The target is a DUF1572 family protein from Paenibacillus.

Target sequence: MKYEFHREWLTKKFEEIRRRLLKAIDQLNEQQLNWVPSASVQSIPSILRHIEDNIMIRVRNSILLEELACDRRSLLEQAHMTKEEAIDLVDRNMLLIINVLNDVSDETLEQLQEVRGKLRSNLDMLHQCAAHYSEHMGQVFYLAKLSLGDSYHTTSV

Starting minibinder sequence: GFMEEASKVLKSNGEDSEIASQIYEAVEDNIETITADETLEVMEQLGEKLGLEDNEEYRGKMDEAKDVEDLDENYALYLLILIVKVLAAQ

Predicted structure:
Amino acid sequence: MKYEFHREWLTKKFEEIRRRLLKAIDQLNEQQLNWVPSASVQSIPSILRHIEDNIMIRVRNSILLEELACDRRSLLEQAHMTKEEAIDLVDRNMLLIINVLNDVSDETLEQLQEVRGKLRSNLDMLHQCAAHYSEHMGQVFYLAKLSLGDSYHTTSV
Amino acid sequence: GFMEEASKVLKSNGEDSEIASQIYEAVEDNIETITADETLEVMEQLGEKLGLEDNEEYRGKMDEAKDVEDLDENYALYLLILIVKVLAAQ
């Protein structure tokens, strides 16, 4: 395959995101998971929902050509999840991207999607997704650390 | 649409919380169609109108919204929603 190094690098990155998010969520009880620190701070479930919505738009709709729509009205309120729902969301969505990286053709990776009037390849968008979800992962870790304090175990290992 | 409603509010006189509440209503009324460009423009004009250039919460969210706008317009819009909810509660 023409993009074997990119596929492998991105697969490792999304597996890292999956593993580290699950490790952070595992440390929290449901009250801590759903904690809303203030009106101006998104909760962990709200961050996870944003990752899922972005994957729906950039991967499921744009790469896999599925006809799905995000529920934008959900943006008006903080999301709430059980631990099982949060774990399933992370697992399902990261494994989806990993499967795309393994299964789609080189030609599919080269195909262009339009973002704000600019054309970007699907491969470029997958790199942007990895960066974007890594930023969100950092927000999740910070919220978990605030809830757990000295009890928090780092996810990098 | 959204820019027409938001522009009327941003040109009006009123208390900061009332202005923010009216922007929230414009977002709510138009939630399905707001673009990233519209989100950023309204955030910038709101900051200018209410003198928020040195407000830490506003600056942080504005910078983050600019960073993600091409990838995640829903997240940028969410950041605007958080800003206006806080301001409306004051």

All structures and outcomes here are computed, and none has been measured.

## Mutant 1

The binder takes Glu69Ala + Asp72Glu + Glu73Ile. Glu69 and Glu73 form salt bridges with the target's Arg116 and Arg72, while the loop residue Asp72 lies against target Asn54 and hydrogen-bonds to His132. The mutant ranks far worse than the parent sequence, with no reliable placement on the target. Removing acids from an arginine-rich surface may contribute, as may lengthening the loop side chain.

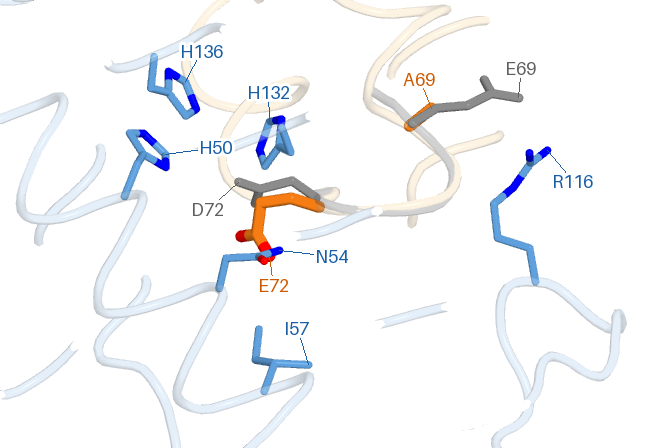
Asp72Glu and Glu69Ala overlaid on the parent pose near target Asn54, Arg116 and His132, with old side chains gray, new ones orange and target residues blue. Only one of the repeated predictions is pictured each time, with dashes for its possible hydrogen bonds; the description keeps to bonds found in a majority of the models.

## Mutant 2

In Leu71Ile + Glu73Tyr, the original leucine ends helix 4, packing against target Gln128 and His132 while its backbone hydrogen-bonds to Asn54 and Arg58. Glu73 pairs with target Arg72. The combination is computed to be strongly unfavorable and yields no dependable pose. Loss of the Glu73 charge, shared with mutant 1, is a possible cause.

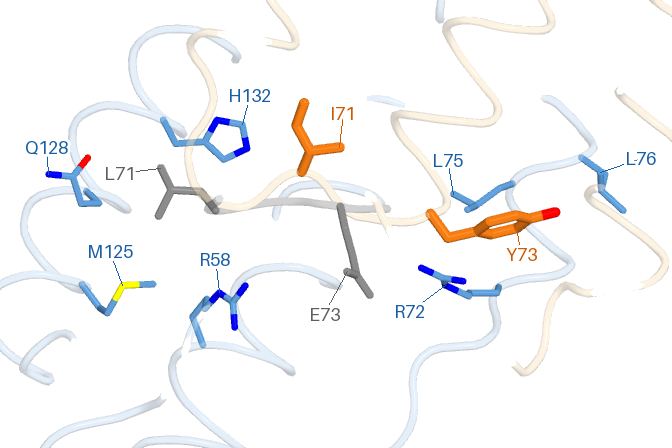
Leu71Ile and Glu73Tyr overlaid on the parent pose, with target Arg58, Arg72, Gln128 and His132.

## Mutant 3

Tyr24Phe + Tyr75Met + Ile81Glu alters the binder's Tyr24, which touches target Leu76, and Ile81, which touches Leu75 and Leu76. Tyr75, in helix 5, hydrogen-bonds to target Gln42 and Gln139 and rests against His50 and His136. This mutant ranks much worse, and its docking is uncertain. Methionine lacks tyrosine's ring and hydroxyl, and glutamate brings charge to a hydrophobic patch, so either could be responsible.

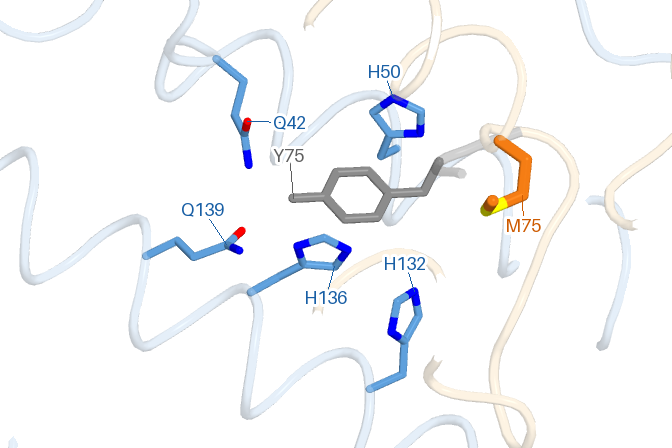
Tyr75Met overlaid on the parent pose among target Gln42, His50, His136 and Gln139.

## Mutant 4

Glu28Ile + Tyr75Thr replaces a helix 2 glutamate that only grazes target Arg73 and Leu76, along with the tyrosine linking target Gln42 and Gln139. The result is computed to be very unfavorable, with no convincing complex. Threonine keeps a hydroxyl but is probably too short to reach the tyrosine's partners, although its effect is not isolated.

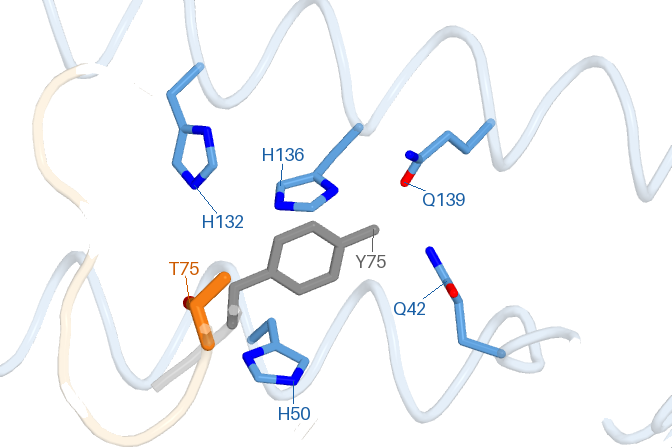
Tyr75Thr overlaid on the parent pose beside target Gln42, His50 and Gln139.

## Mutant 5

The substitutions are Asp37Lys + Tyr78Glu. The binder's Asp37, in helix 3, pairs with target Arg116, and Tyr78 packs against target Gln42, His50 and Leu75 and hydrogen-bonds to target Gln78. The mutant ranks far below the parent and cannot be placed with confidence. Lysine could repel Arg116, and a charge at position 78 may be costly to bury.

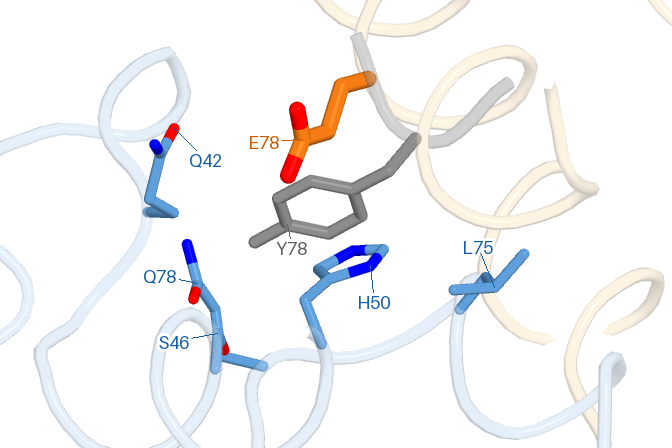
Tyr78Glu overlaid on the parent pose near target Gln42, His50, Leu75 and Gln78.

## Mutant 6

Leu71Val + Leu77Phe shortens the binder side chain against target Gln128 and His132 and enlarges the helix 5 leucine against target Leu75. Together they are computed to be highly unfavorable, leaving the pose unresolved. Valine may underfill its site, or phenylalanine may crowd Leu75.

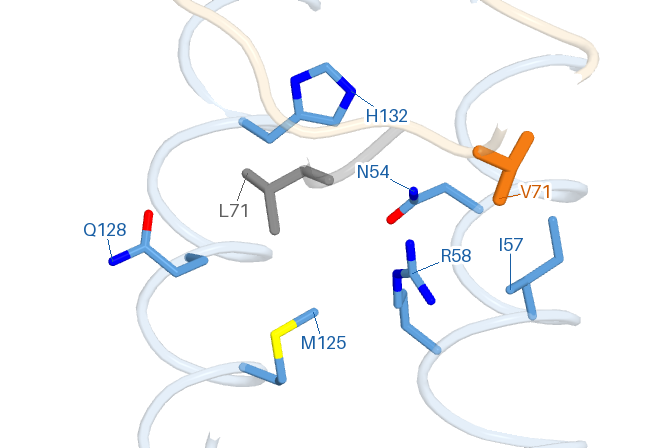
Leu71Val overlaid on the parent pose, with target Met125, Gln128 and His132.

## Mutant 7

This mutant carries Glu15Ser + Ala36Val + Leu71Ser. The binder's Glu15 sits in a loop without lasting target contact, Ala36 brushes target Arg116, and Leu71 packs on Gln128 and His132. It ranks far worse, with no trustworthy pose. The likeliest cause is serine at position 71, which offers little of leucine's nonpolar surface.

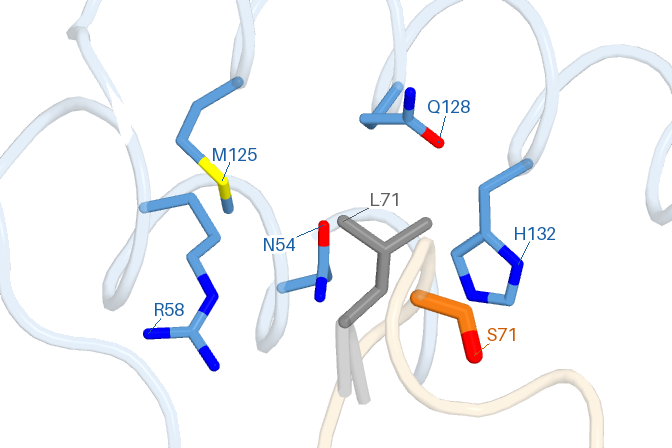
Leu71Ser overlaid on the parent pose near target Asn54, Gln128 and His132.

## Mutant 8

Glu32Arg + Lys85Arg changes a binder loop glutamate at the fringe of target Arg72 and Arg73, and a helix 5 lysine that hydrogen-bonds to the backbone of target Leu76. The pair is computed to be strongly unfavorable, and no clear docking emerges. Arginine at position 32 may repel the target's arginines, while at 85 its broader tip may fit less well.

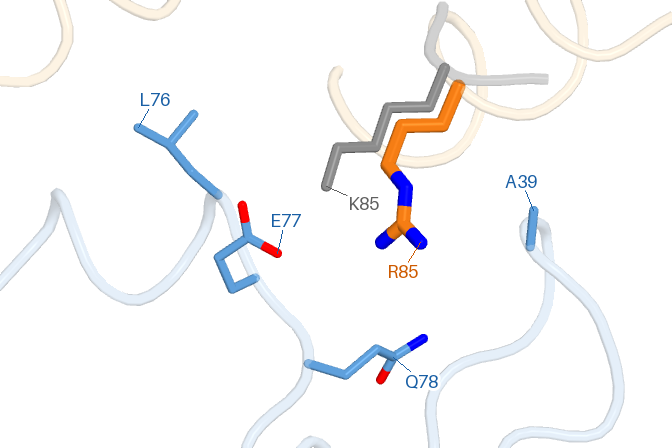
Lys85Arg overlaid on the parent pose beside target Leu76 and Glu77.

## Mutant 9

Ile31Ser + Glu57Lys + Leu71Ile touches separate parts of the interface. The binder's Ile31 packs on target Arg72, Arg73 and Leu76, Glu57 in helix 4 hydrogen-bonds to Ser40, and Leu71 meets Gln128 and His132. The mutant ranks much worse and lacks a reliable pose. Lost packing at position 31 or the charge reversal at 57 could explain this without involving the isoleucine at 71.

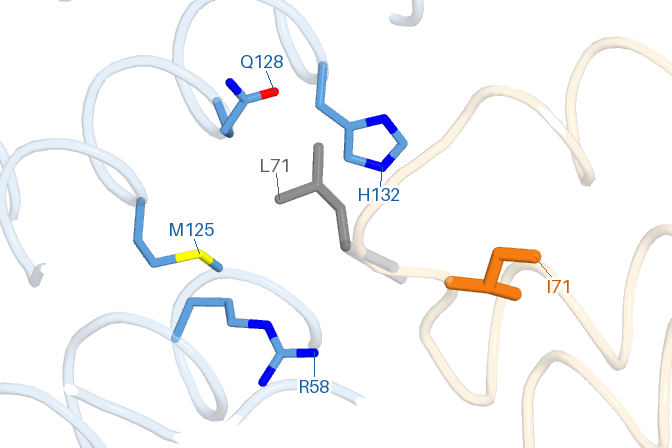
Leu71Ile overlaid on the parent pose, with target Arg58, Met125, Gln128 and His132.

## Mutant 10

With Glu57Ile + Leu71Met + Lys85Arg, the binder residues replaced are those contacting target Ser40, the Gln128 and His132 pair, and the Leu76 backbone, respectively. The set is computed to be very unfavorable, and the complex is uncertain. Isoleucine cannot supply glutamate's hydrogen bond to Ser40, but the other substitutions may matter as much.

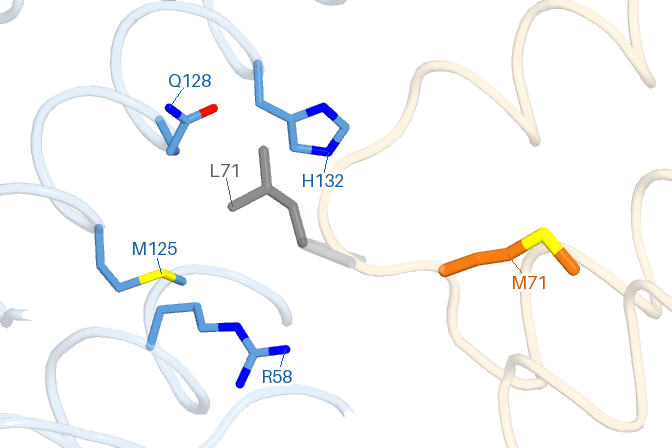
Leu71Met overlaid on the parent pose near target Met125, Gln128 and His132.

## Mutant 11

Tyr24Ala + Gln45Leu + Tyr78Gln removes the binder tyrosine against target Leu76 and the one against Gln42, His50 and Leu75. Gln45, in helix 3, has no persistent target contact. The mutant ranks better and becomes the parent sequence.

The binder's new Gln78 hydrogen-bonds to target Gln42, while Ala24 and Leu45 make no regular contact. Binder Glu28 now packs on target Leu76 and Asp70 on Met125, although Asp70 loses its salt bridge to Arg116. A neutral amide may suit the polar site at position 78 better than the glutamate of mutant 5, but the gain belongs to the substitutions jointly.

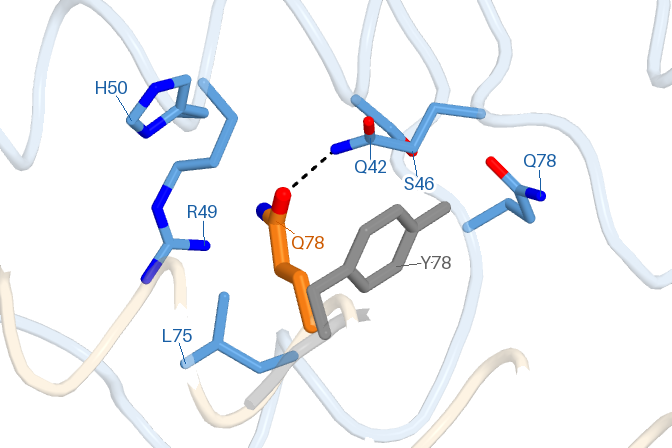
Tyr78Gln among target Gln42, His50, Leu75 and Gln78.

## Mutant 12

The new parent receives Val27Ala + Ile34Phe + Glu69Tyr. Its Val27 makes no steady target contact, the backbone of loop residue Ile34 hydrogen-bonds to target Arg72, and Glu69 now pairs with Arg120 and touches Gln128. The mutant ranks far worse.

Phe34 keeps the backbone bond, and Tyr69 packs on target Arg116 and hydrogen-bonds to it through the backbone. Binder Ala36 loses contact with Arg116, and Glu32 ends up near the like-charged target Asp71. The added bulk may displace neighboring residues, though the contacts do not clearly explain so large a drop.

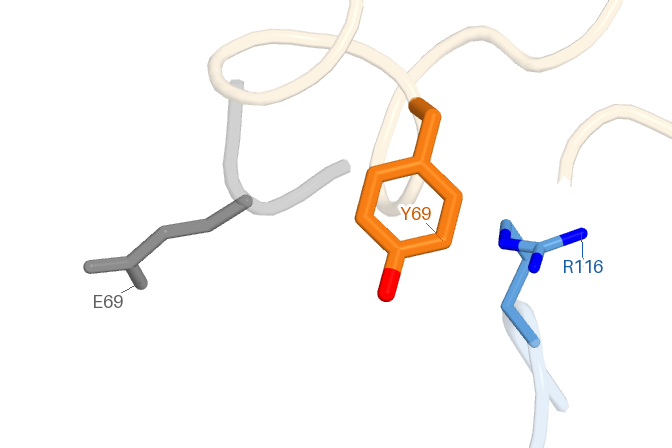
Glu69Tyr beside target Arg116, with the parent binder overlaid on the mutant pose.

## Mutant 13

Glu69Ala + Leu71Ile changes the end of binder helix 4. In the parent, Glu69 pairs with target Arg120, and Leu71 leans on Arg116 with a backbone hydrogen bond to Arg58. The pair is computed to be favorable and is carried forward.

Ala69 packs on target Arg116. Ile71 settles against Gln128, Cys129 and His132, and its backbone bonds to both Asn54 and Arg58. Binder Asp70 regains its salt bridge to target Arg116, and Asp72 trades a hydrogen bond with Asn54 for one with His132. A small residue at 69 and a branched one at 71 may seat this helix end better. Both substitutions appeared in mutants that ranked far worse, so their companions or the earlier parent probably mattered there.

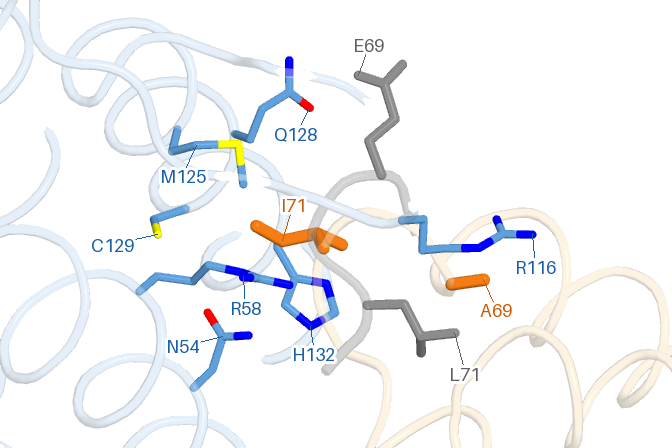
Leu71Ile and Glu69Ala, with target Asn54, Arg58, Arg116, Gln128, Cys129 and His132.

## Mutant 14

Glu28Trp + Asp70Trp + Leu82Phe introduces aromatic side chains. Binder Glu28 pairs with target Arg73 and touches Leu76, Asp70 pairs with Arg116 and Arg120, and Leu82 only skirts the region around Ser40. This mutant ranks worse than its parent.

Trp28 still touches target Leu76, Trp70 packs on Arg120, Met125 and Gln128, and Phe82 covers Ser40, Val41 and Gln42. However, the replaced acids' salt bridges are gone, and binder Tyr75 and Gln78 lose their hydrogen bonds to target Gln42. The extra packing apparently does not repay these polar losses.

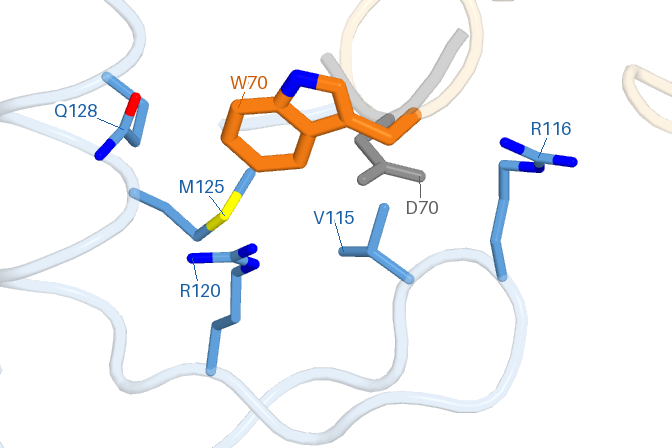
Asp70Trp near target Arg116, Arg120, Met125 and Gln128.

## Mutant 15

In Ile71Leu + Asp72Ser + Ile81Lys, the binder residues replaced are the isoleucine against target Gln128, Cys129 and His132, the aspartate against Asn54 and His132, and the isoleucine against Leu75. The change is computed to be strongly unfavorable.

The pose shifts. Leu71 still meets target Gln128 and His132 but lacks the backbone hydrogen bonds, Ser72 only grazes Asn54, and Lys81 has no lasting contact. Earlier parents tolerate leucine at 71, so the shortened side chain at 72 and the charge at 81 are likelier causes.

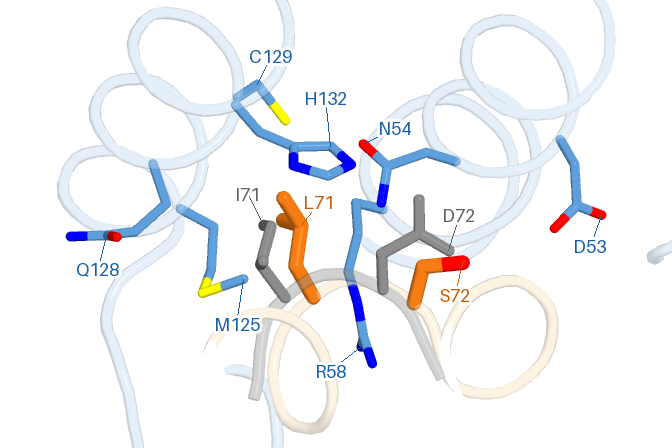
Ile71Leu and Asp72Ser, with target Asn54, Arg58, Gln128 and His132.

## What the predictions favor

The best design is mutant 13, carrying Tyr24Ala + Gln45Leu + Glu69Ala + Leu71Ile + Tyr78Gln. It ranks better than the start and has a confidently predicted interface.

Final sequence: GFMEEASKVLKSNGEDSEIASQIAEAVEDNIETITADETLEVMELLGEKLGLEDNEEYRGKMDEAKDVADIDENYALQLLILIVKVLAAQ

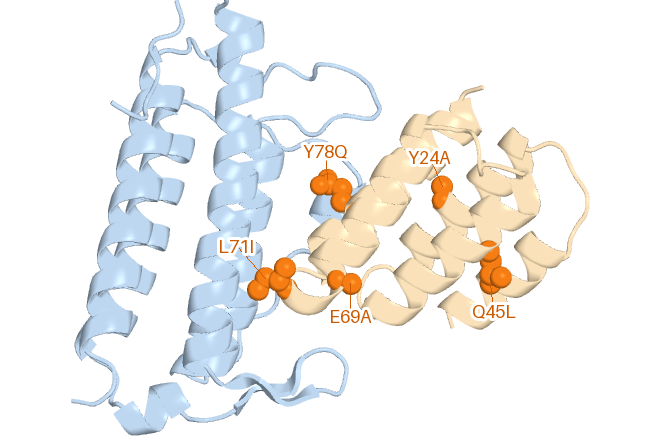
The final complex, with the target pale blue, the binder pale orange and side chains that differ from the start as orange spheres.

Binder helices 4 and 5 and their connecting loop carry most of the modelled interface. The predictions favor a small residue at 69, isoleucine at 71 against target Gln128, Cys129 and His132, and aspartate at 72 for His132. They favor tyrosine at 75 reaching target Gln42 and Gln139, and neutral glutamine at 78 beside Gln42 and His50.

Around this center, binder acids at 28, 37 and 70 pair with target Arg73, Arg116 and Arg120. Nonpolar residues at 77 and 81 cover target Leu75, Ile31 packs on Arg72 and Arg73, Glu57 hydrogen-bonds to Ser40, and Lys85 engages Leu76 and Glu77.

Since every mutant combines substitutions, these preferences are inferences. The predictions argue against positive charge facing the target's arginines, any charge at binder position 81, smaller side chains at 71 or 75, and trading the acids at 28, 70 or 73 for bulky nonpolar groups.